The binder covers a surface of prefoldin subunit beta from Methanosarcinales where two helices run beside a pair of β-strands.

Target sequence: MSSEISPKIQNQLSQLQQTQQQAQMLVGQKSQIELSLRDVDRALEAVEVTTDDVVLYQTVGNILIKSNKNETIESLKKKEESLDLRLKTFTRQEERIQKRFSEQQEKLKEALDTAGLTTQ

Starting binder: SSLAEDVVAELRATLRARGIKVQVFILDNEDGGDPVESYQLIYISSSEKDMDEALSLYRKLLKEALEAAAQ

Modelled complex:
């Protein structure tokens, strides 16, 4: 009867689902950082080709700051560096989650084989 | 998308439609806290007049968006 599925197998299925949900969250977070890096790179390209007569402004919250080319480039490169570090962190976390998922899949396969529930 | 991203998208469309020559970039704020302060904007223009118009337009569009969200 289907209600007699081993508690071990039910727990392993639950663990797989949880690990997959964590992986989906990390993929989403990593994707947001990648989009932010794209925006920073596009801003850097635009600022780097400006001439000295170009007006630059930044807003941070409600504060409006008139800037110059060098200050704006420095600020953008610092943001890029920070985002690169965050991207590396999420990439490393994503790798760990994928490894955990693979390990859980193997444990599930072994449990199913032991219970005689797999065909191949 | 955030409220700020939606407002900037509308700002860009309006600047294009009116021929106001200002580039606007929206960047994530590393603090990541307050919805209003969660983004940094960078404006680039060779025209002080166009810049003043873009800055004024952003404030108007943001105010309208906040009022609409409060309903």

In the starting design, the binder's first strand lies against the target helices, its second strand pairs with the backbone of target Val55, Tyr57 and Thr59, and its second helix rests on the target strands. All structures and binding effects described here are computed predictions, not measurements. Each trial makes two swaps in the running best, initially the starting design. Residues belong to the binder unless marked as the target's.

## Trial 1

What happens with p.Tyr43Arg in the second strand and p.Ser46Arg in the following loop?

Result: A predicted loss. Arg43 keeps the backbone pairing and hydrogen-bonds to target Thr59, but gives up the ring's packing against target Tyr57. Arg46 adds a salt bridge to target Asp53 and closer contact with target Val54. These additions may not repay the lost aromatic packing.

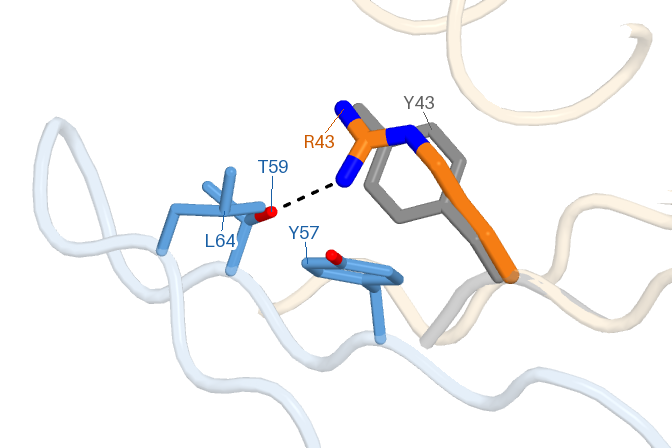
The p.Tyr43Arg swap with target Tyr57, Thr59 and Leu64, the old side chain in gray, the new in orange and target residues in blue. Here and below, any dashes link polar atoms that lie close in one sampled model; the discussion ignores those that don't recur across predictions.

## Trial 2

How does the binder fare with p.Phe25Leu in the first strand and p.Met51Gln in the second helix?

Result: The predicted loss is large. Phe25 lay against target Arg42, Ala43 and Ala46, and Met51 against target Val55 and Tyr57. The variant cannot be placed reliably, but shrinking one nonpolar contact and making the other polar could each contribute.

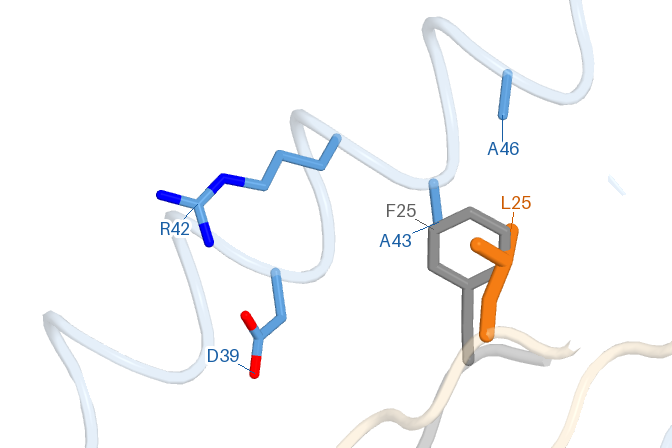
The p.Phe25Leu swap with target Asp39, Arg42, Ala43 and Ala46.

## Trial 3

What follows from p.Phe25Tyr with p.Ile42Lys?

Result: This pair brings a predicted loss, and its binding geometry is uncertain. Lysine puts a charge where second-strand Ile42 met target Thr72 and Leu76, while tyrosine adds a hydroxyl to a ring that faced target alanines. Either group could be costly to bury.

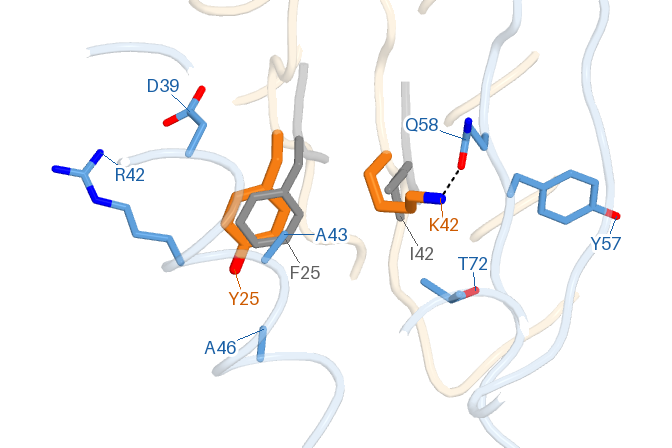
Swaps p.Ile42Lys and p.Phe25Tyr with target Asp39, Arg42, Ala43, Ala46, Tyr57, Gln58 and Thr72.

## Trial 4

What do two charge reversals, p.Asp28Lys and p.Lys60Glu, do?

Result: They give a predicted gain, and both enter the running best. First-strand position 28 loses its hydrogen bond to target Ser36 but keeps its backbone bond to target Lys79. Helical position 60 has no lasting target contact either way. Elsewhere, Asn29 now hydrogen-bonds to target Lys79, Glu30 meets target Leu83, and the Leu41 backbone adds a bond to target Thr59, so the benefit may be indirect.

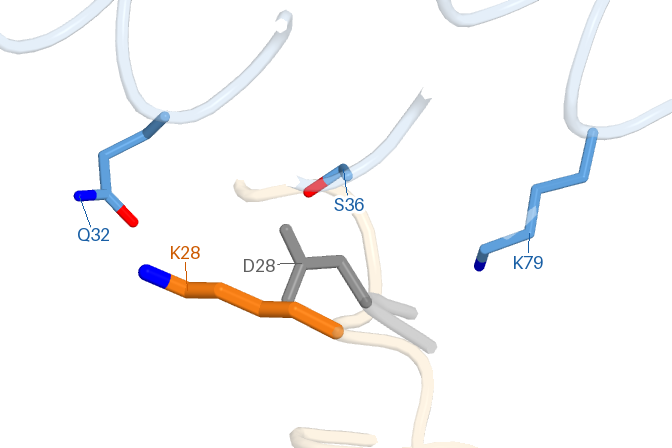
The p.Asp28Lys swap with target Gln32, Ser36 and Lys79.

## Trial 5

How do the loop swaps p.Glu30Val and p.Asp31Gln compare with the running best?

Result: Predicted binding is about unchanged, and neither is kept. Where Glu30 rested on target Leu83, valine only grazes the surface, and position 31 still has no stable contact. Lys28 loses its backbone bond to target Lys79 with little apparent net cost.

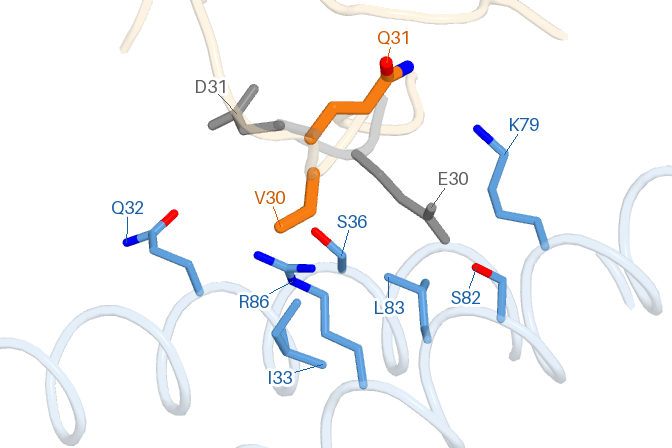
Swaps p.Glu30Val and p.Asp31Gln with target Gln32, Ile33, Ser36, Lys79, Ser82, Leu83 and Arg86.

## Trial 6

What is the effect of p.Gln23Trp with p.Asn29Trp?

Result: A large predicted loss follows. First-strand Gln23 only brushed target Ala46, while Asn29 hydrogen-bonded to target Lys79 from the loop. Bulky rings may break that bond or crowd the interface, but there is no dependable model of the complex to show it.

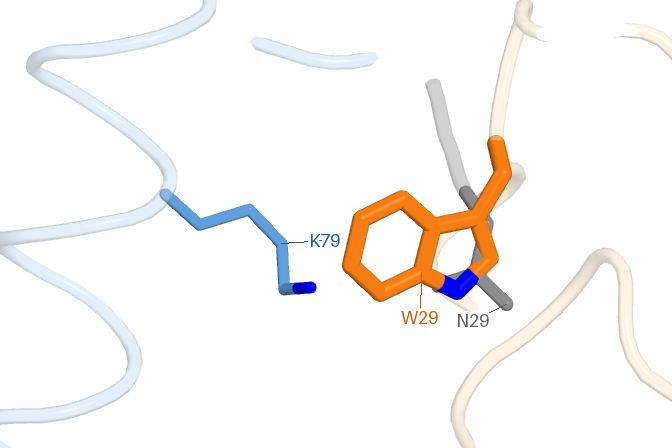
The p.Asn29Trp swap with target Lys79.

## Trial 7

What happens when p.Tyr43Arg is paired with p.Arg59Glu?

Result: The outcome is a predicted loss. Arg43 leans on target Leu56 instead of target Tyr57 and Leu64, and positions 41 and 43 lose their backbone pairing. Asn29 releases target Lys79, and helical position 59 loses its faint contact with target Leu64. New contacts from Tyr58 and Leu62 apparently cannot offset a loosened strand.

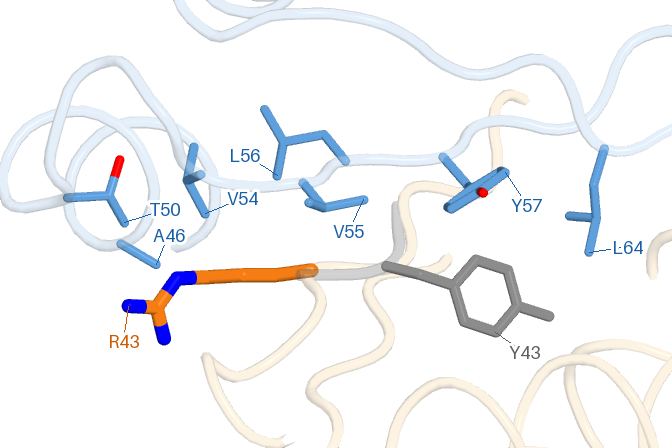
The p.Tyr43Arg swap with target Ala46, Thr50, Val54, Val55, Leu56, Tyr57 and Leu64.

## Trial 8

How does the design respond to p.Glu37Leu in a loop and p.Ile44Arg in the second strand?

Result: It takes a large predicted loss and has no reliable placement. Glu37 lay against target Gly61, while Ile44 sat among target Ala46, Val47 and Leu56. A long, charged side chain in that nonpolar patch is the likelier cause, though the swaps are not separated.

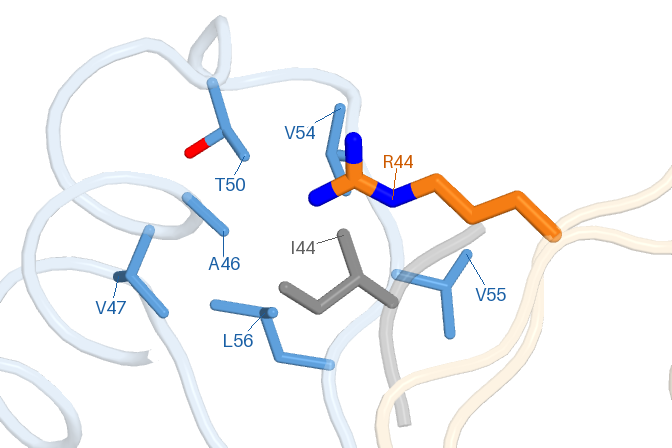
The p.Ile44Arg swap, laid onto the earlier design's pose, with target Ala46, Val47, Thr50, Val54, Val55 and Leu56.

## Trial 9

What comes of p.Phe25Asp with p.Tyr43Val?

Result: Binding shows a large predicted loss, with no trustworthy arrangement of the chains. The swaps remove one ring from target Arg42, Ala43 and Ala46 and another from target Tyr57 and Leu64. Charged aspartate and short valine probably cannot cover the same surfaces.

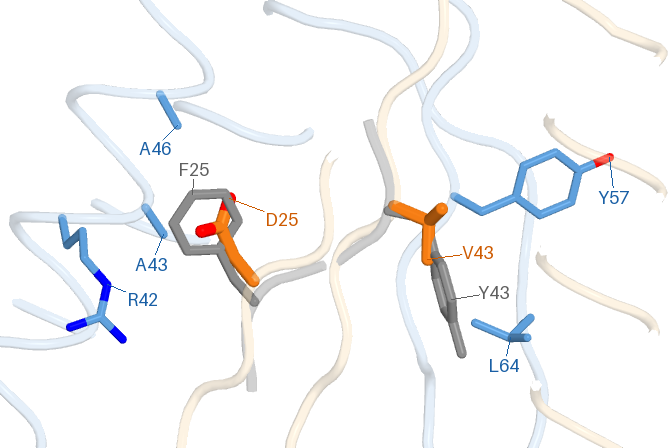
Swaps p.Tyr43Val and p.Phe25Asp with target Arg42, Ala43, Ala46, Tyr57 and Leu64.

## Trial 10

What do p.Glu37Gly and p.Tyr43Phe do together?

Result: A predicted gain makes this the running best. Phe43 keeps the backbone pairing and the contacts with target Tyr57 and Leu64, suggesting that the hydroxyl is dispensable. Position 37 leaves target Gly61 and Glu30 eases off target Leu83, but Val36 now meets target Asn62, and Tyr58 and Arg59 settle against target Leu64. Glycine may let the loop adjust, although either swap could be responsible.

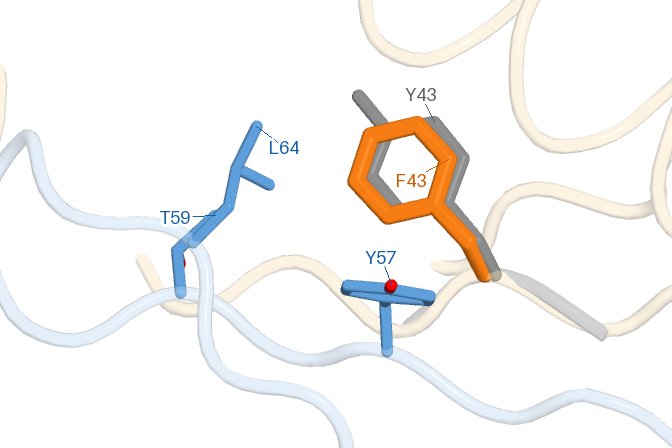
The p.Tyr43Phe swap with target Tyr57, Thr59 and Leu64.

## Trial 11

How does p.Lys28Glu with p.Ser46Tyr fare?

Result: The pair yields a predicted gain, and both swaps carry forward. Glu28 hydrogen-bonds to target Ser36 while keeping its backbone bond to target Lys79. Where serine only skimmed target Val54, Tyr46 spreads across target Thr50, Asp53 and Val54 and hydrogen-bonds to the backbone of target Thr51. A broad ring with a polar tip seems to suit this target loop, though both swaps may contribute.

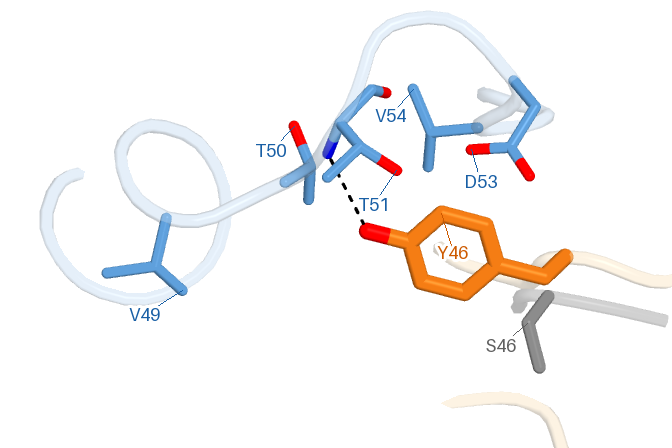
The p.Ser46Tyr swap with target Val49, Thr50, Thr51, Asp53 and Val54.

## Trial 12

What follows from p.Glu30Gln with p.Met51Ile?

Result: A predicted loss. Position 30 trades light contact with target Ser82 and Arg86 for light contact with target Lys79. Ile51 still meets target Val55 and Tyr57, but Val36 slips from target Gly61 and Asn62, and Arg59 from target Leu64. Branched isoleucine may seat the helix less well than flexible methionine.

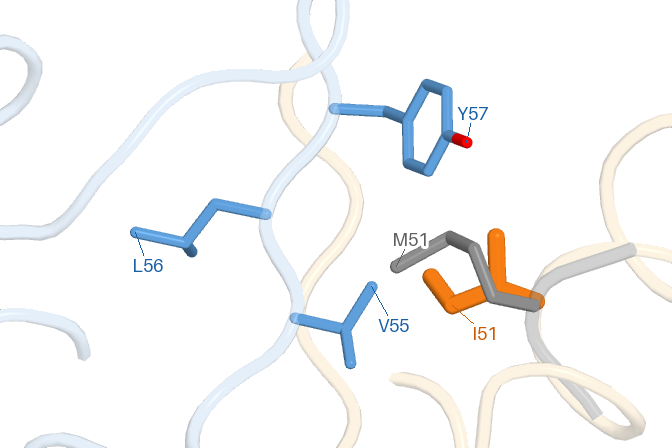
The p.Met51Ile swap with target Val55, Leu56 and Tyr57.

## Trial 13

What if p.Glu30Gln comes with p.Met51His instead?

Result: Here the predicted loss is large. Gln30 again grazes target Lys79, and His51 still meets target Val55 and Tyr57. However, Phe43 loses its packing against target Tyr57, Glu28 its bond to target Ser36, and Val36 its contact with target Gly61. Only position 51 differs from trial 12, so histidine is predicted to serve worse than isoleucine, perhaps because its rigid, polar ring disturbs nearby packing.

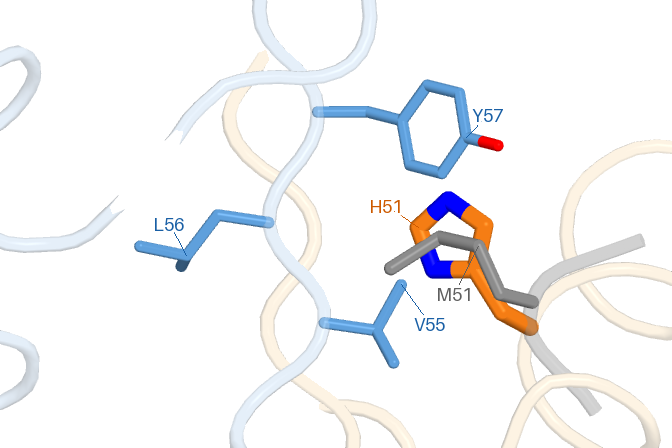
The p.Met51His swap with target Val55, Leu56 and Tyr57.

## Trial 14

What do p.Glu48Gln and p.Arg59Val do in the second helix?

Result: Predicted binding holds roughly level, and the running best stays. Gln48 gives up the salt bridge to target Lys66 and close contact with target Val55, while Val59 hardly reaches target Leu64. The contacts do not explain why this costs so little.

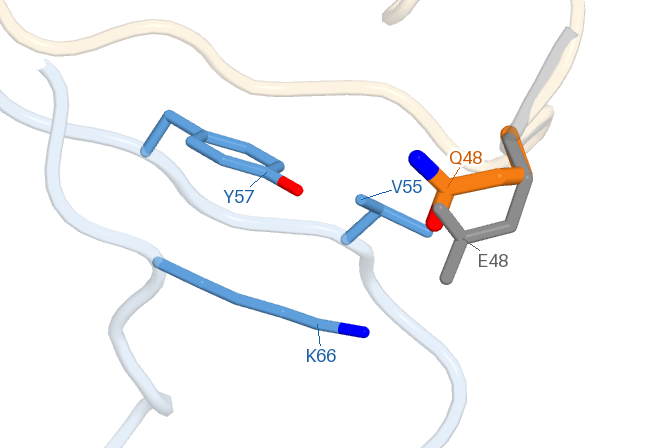
The p.Glu48Gln swap with target Val55, Tyr57 and Lys66.

## Trial 15

What is the effect of p.Gly37Glu with p.Ile42Val?

Result: There is no clear predicted change, and neither swap is kept. Glu37 regains faint contact with target Gly61. Valine sits more loosely than isoleucine against target Thr72 and Leu76, while Ile44 picks up target Val47. A smaller residue at 42 seems tolerable if it stays nonpolar.

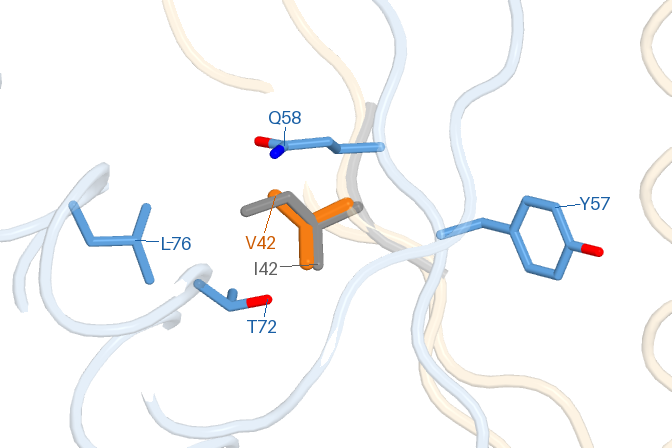
The p.Ile42Val swap with target Tyr57, Gln58, Thr72 and Leu76.

## Trial 16

How does the binder fare with p.Glu28Phe and p.Leu55Pro?

Result: It shows a predicted loss. Phe28 keeps the backbone bond to target Lys79 but cannot hydrogen-bond to target Ser36. Pro55 retains leucine's contact with target Leu64 but not target Tyr57. Ile44 also loses target Ala46, and Arg59 loses target Leu64. Proline lacks a backbone NH and may distort the second helix, though its share is not isolated.

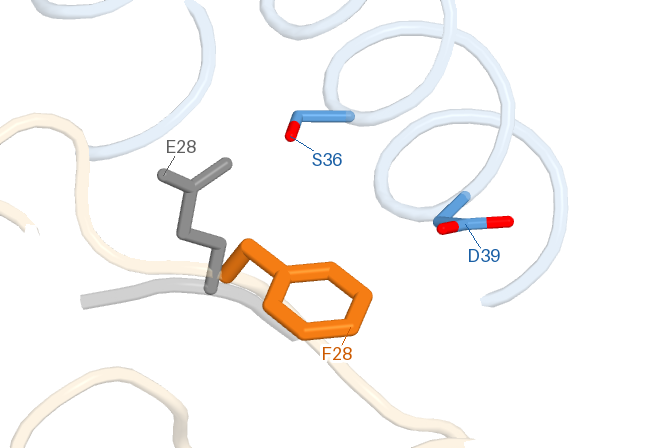
The p.Glu28Phe swap with target Ser36 and Asp39.

## The overall best

The design from trial 11 ranks highest, with a large predicted gain over the start. It carries p.Asp28Glu, p.Glu37Gly, p.Tyr43Phe, p.Ser46Tyr and p.Lys60Glu.

Final binder: SSLAEDVVAELRATLRARGIKVQVFILENEDGGDPVGSYQLIFISYSEKDMDEALSLYRELLKEALEAAAQ

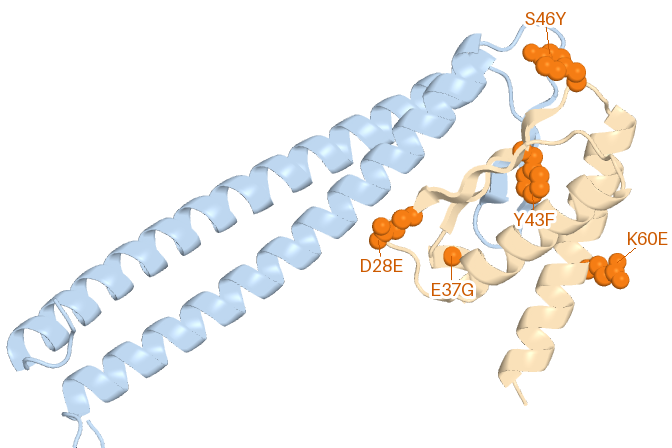
The final complex, with the target in pale blue, the binder in pale orange and side chains that differ from the start as orange spheres.

## What this target wants

The predictions favor a strand paired with the target backbone through positions 41, 43 and 45, surrounded by nonpolar packing. That means isoleucine or valine at 42, an aromatic ring at 43, isoleucine at 44, phenylalanine at 25 against the target helix, and Met51 and Leu55 over target Tyr57. At the edges, they favor tyrosine at 46 and hydrogen-bonding side chains at 28 and 29, although lysine is also accommodated at 28. Positions 30, 31, 37, 48 and 59 each accept some change.

Because the swaps come in pairs, most single-residue preferences remain inferences. With that caution, the predictions favor avoiding charge at 25, 42, 43 and 44, polar or β-branched residues at 51, paired tryptophans at 23 and 29, and proline at 55.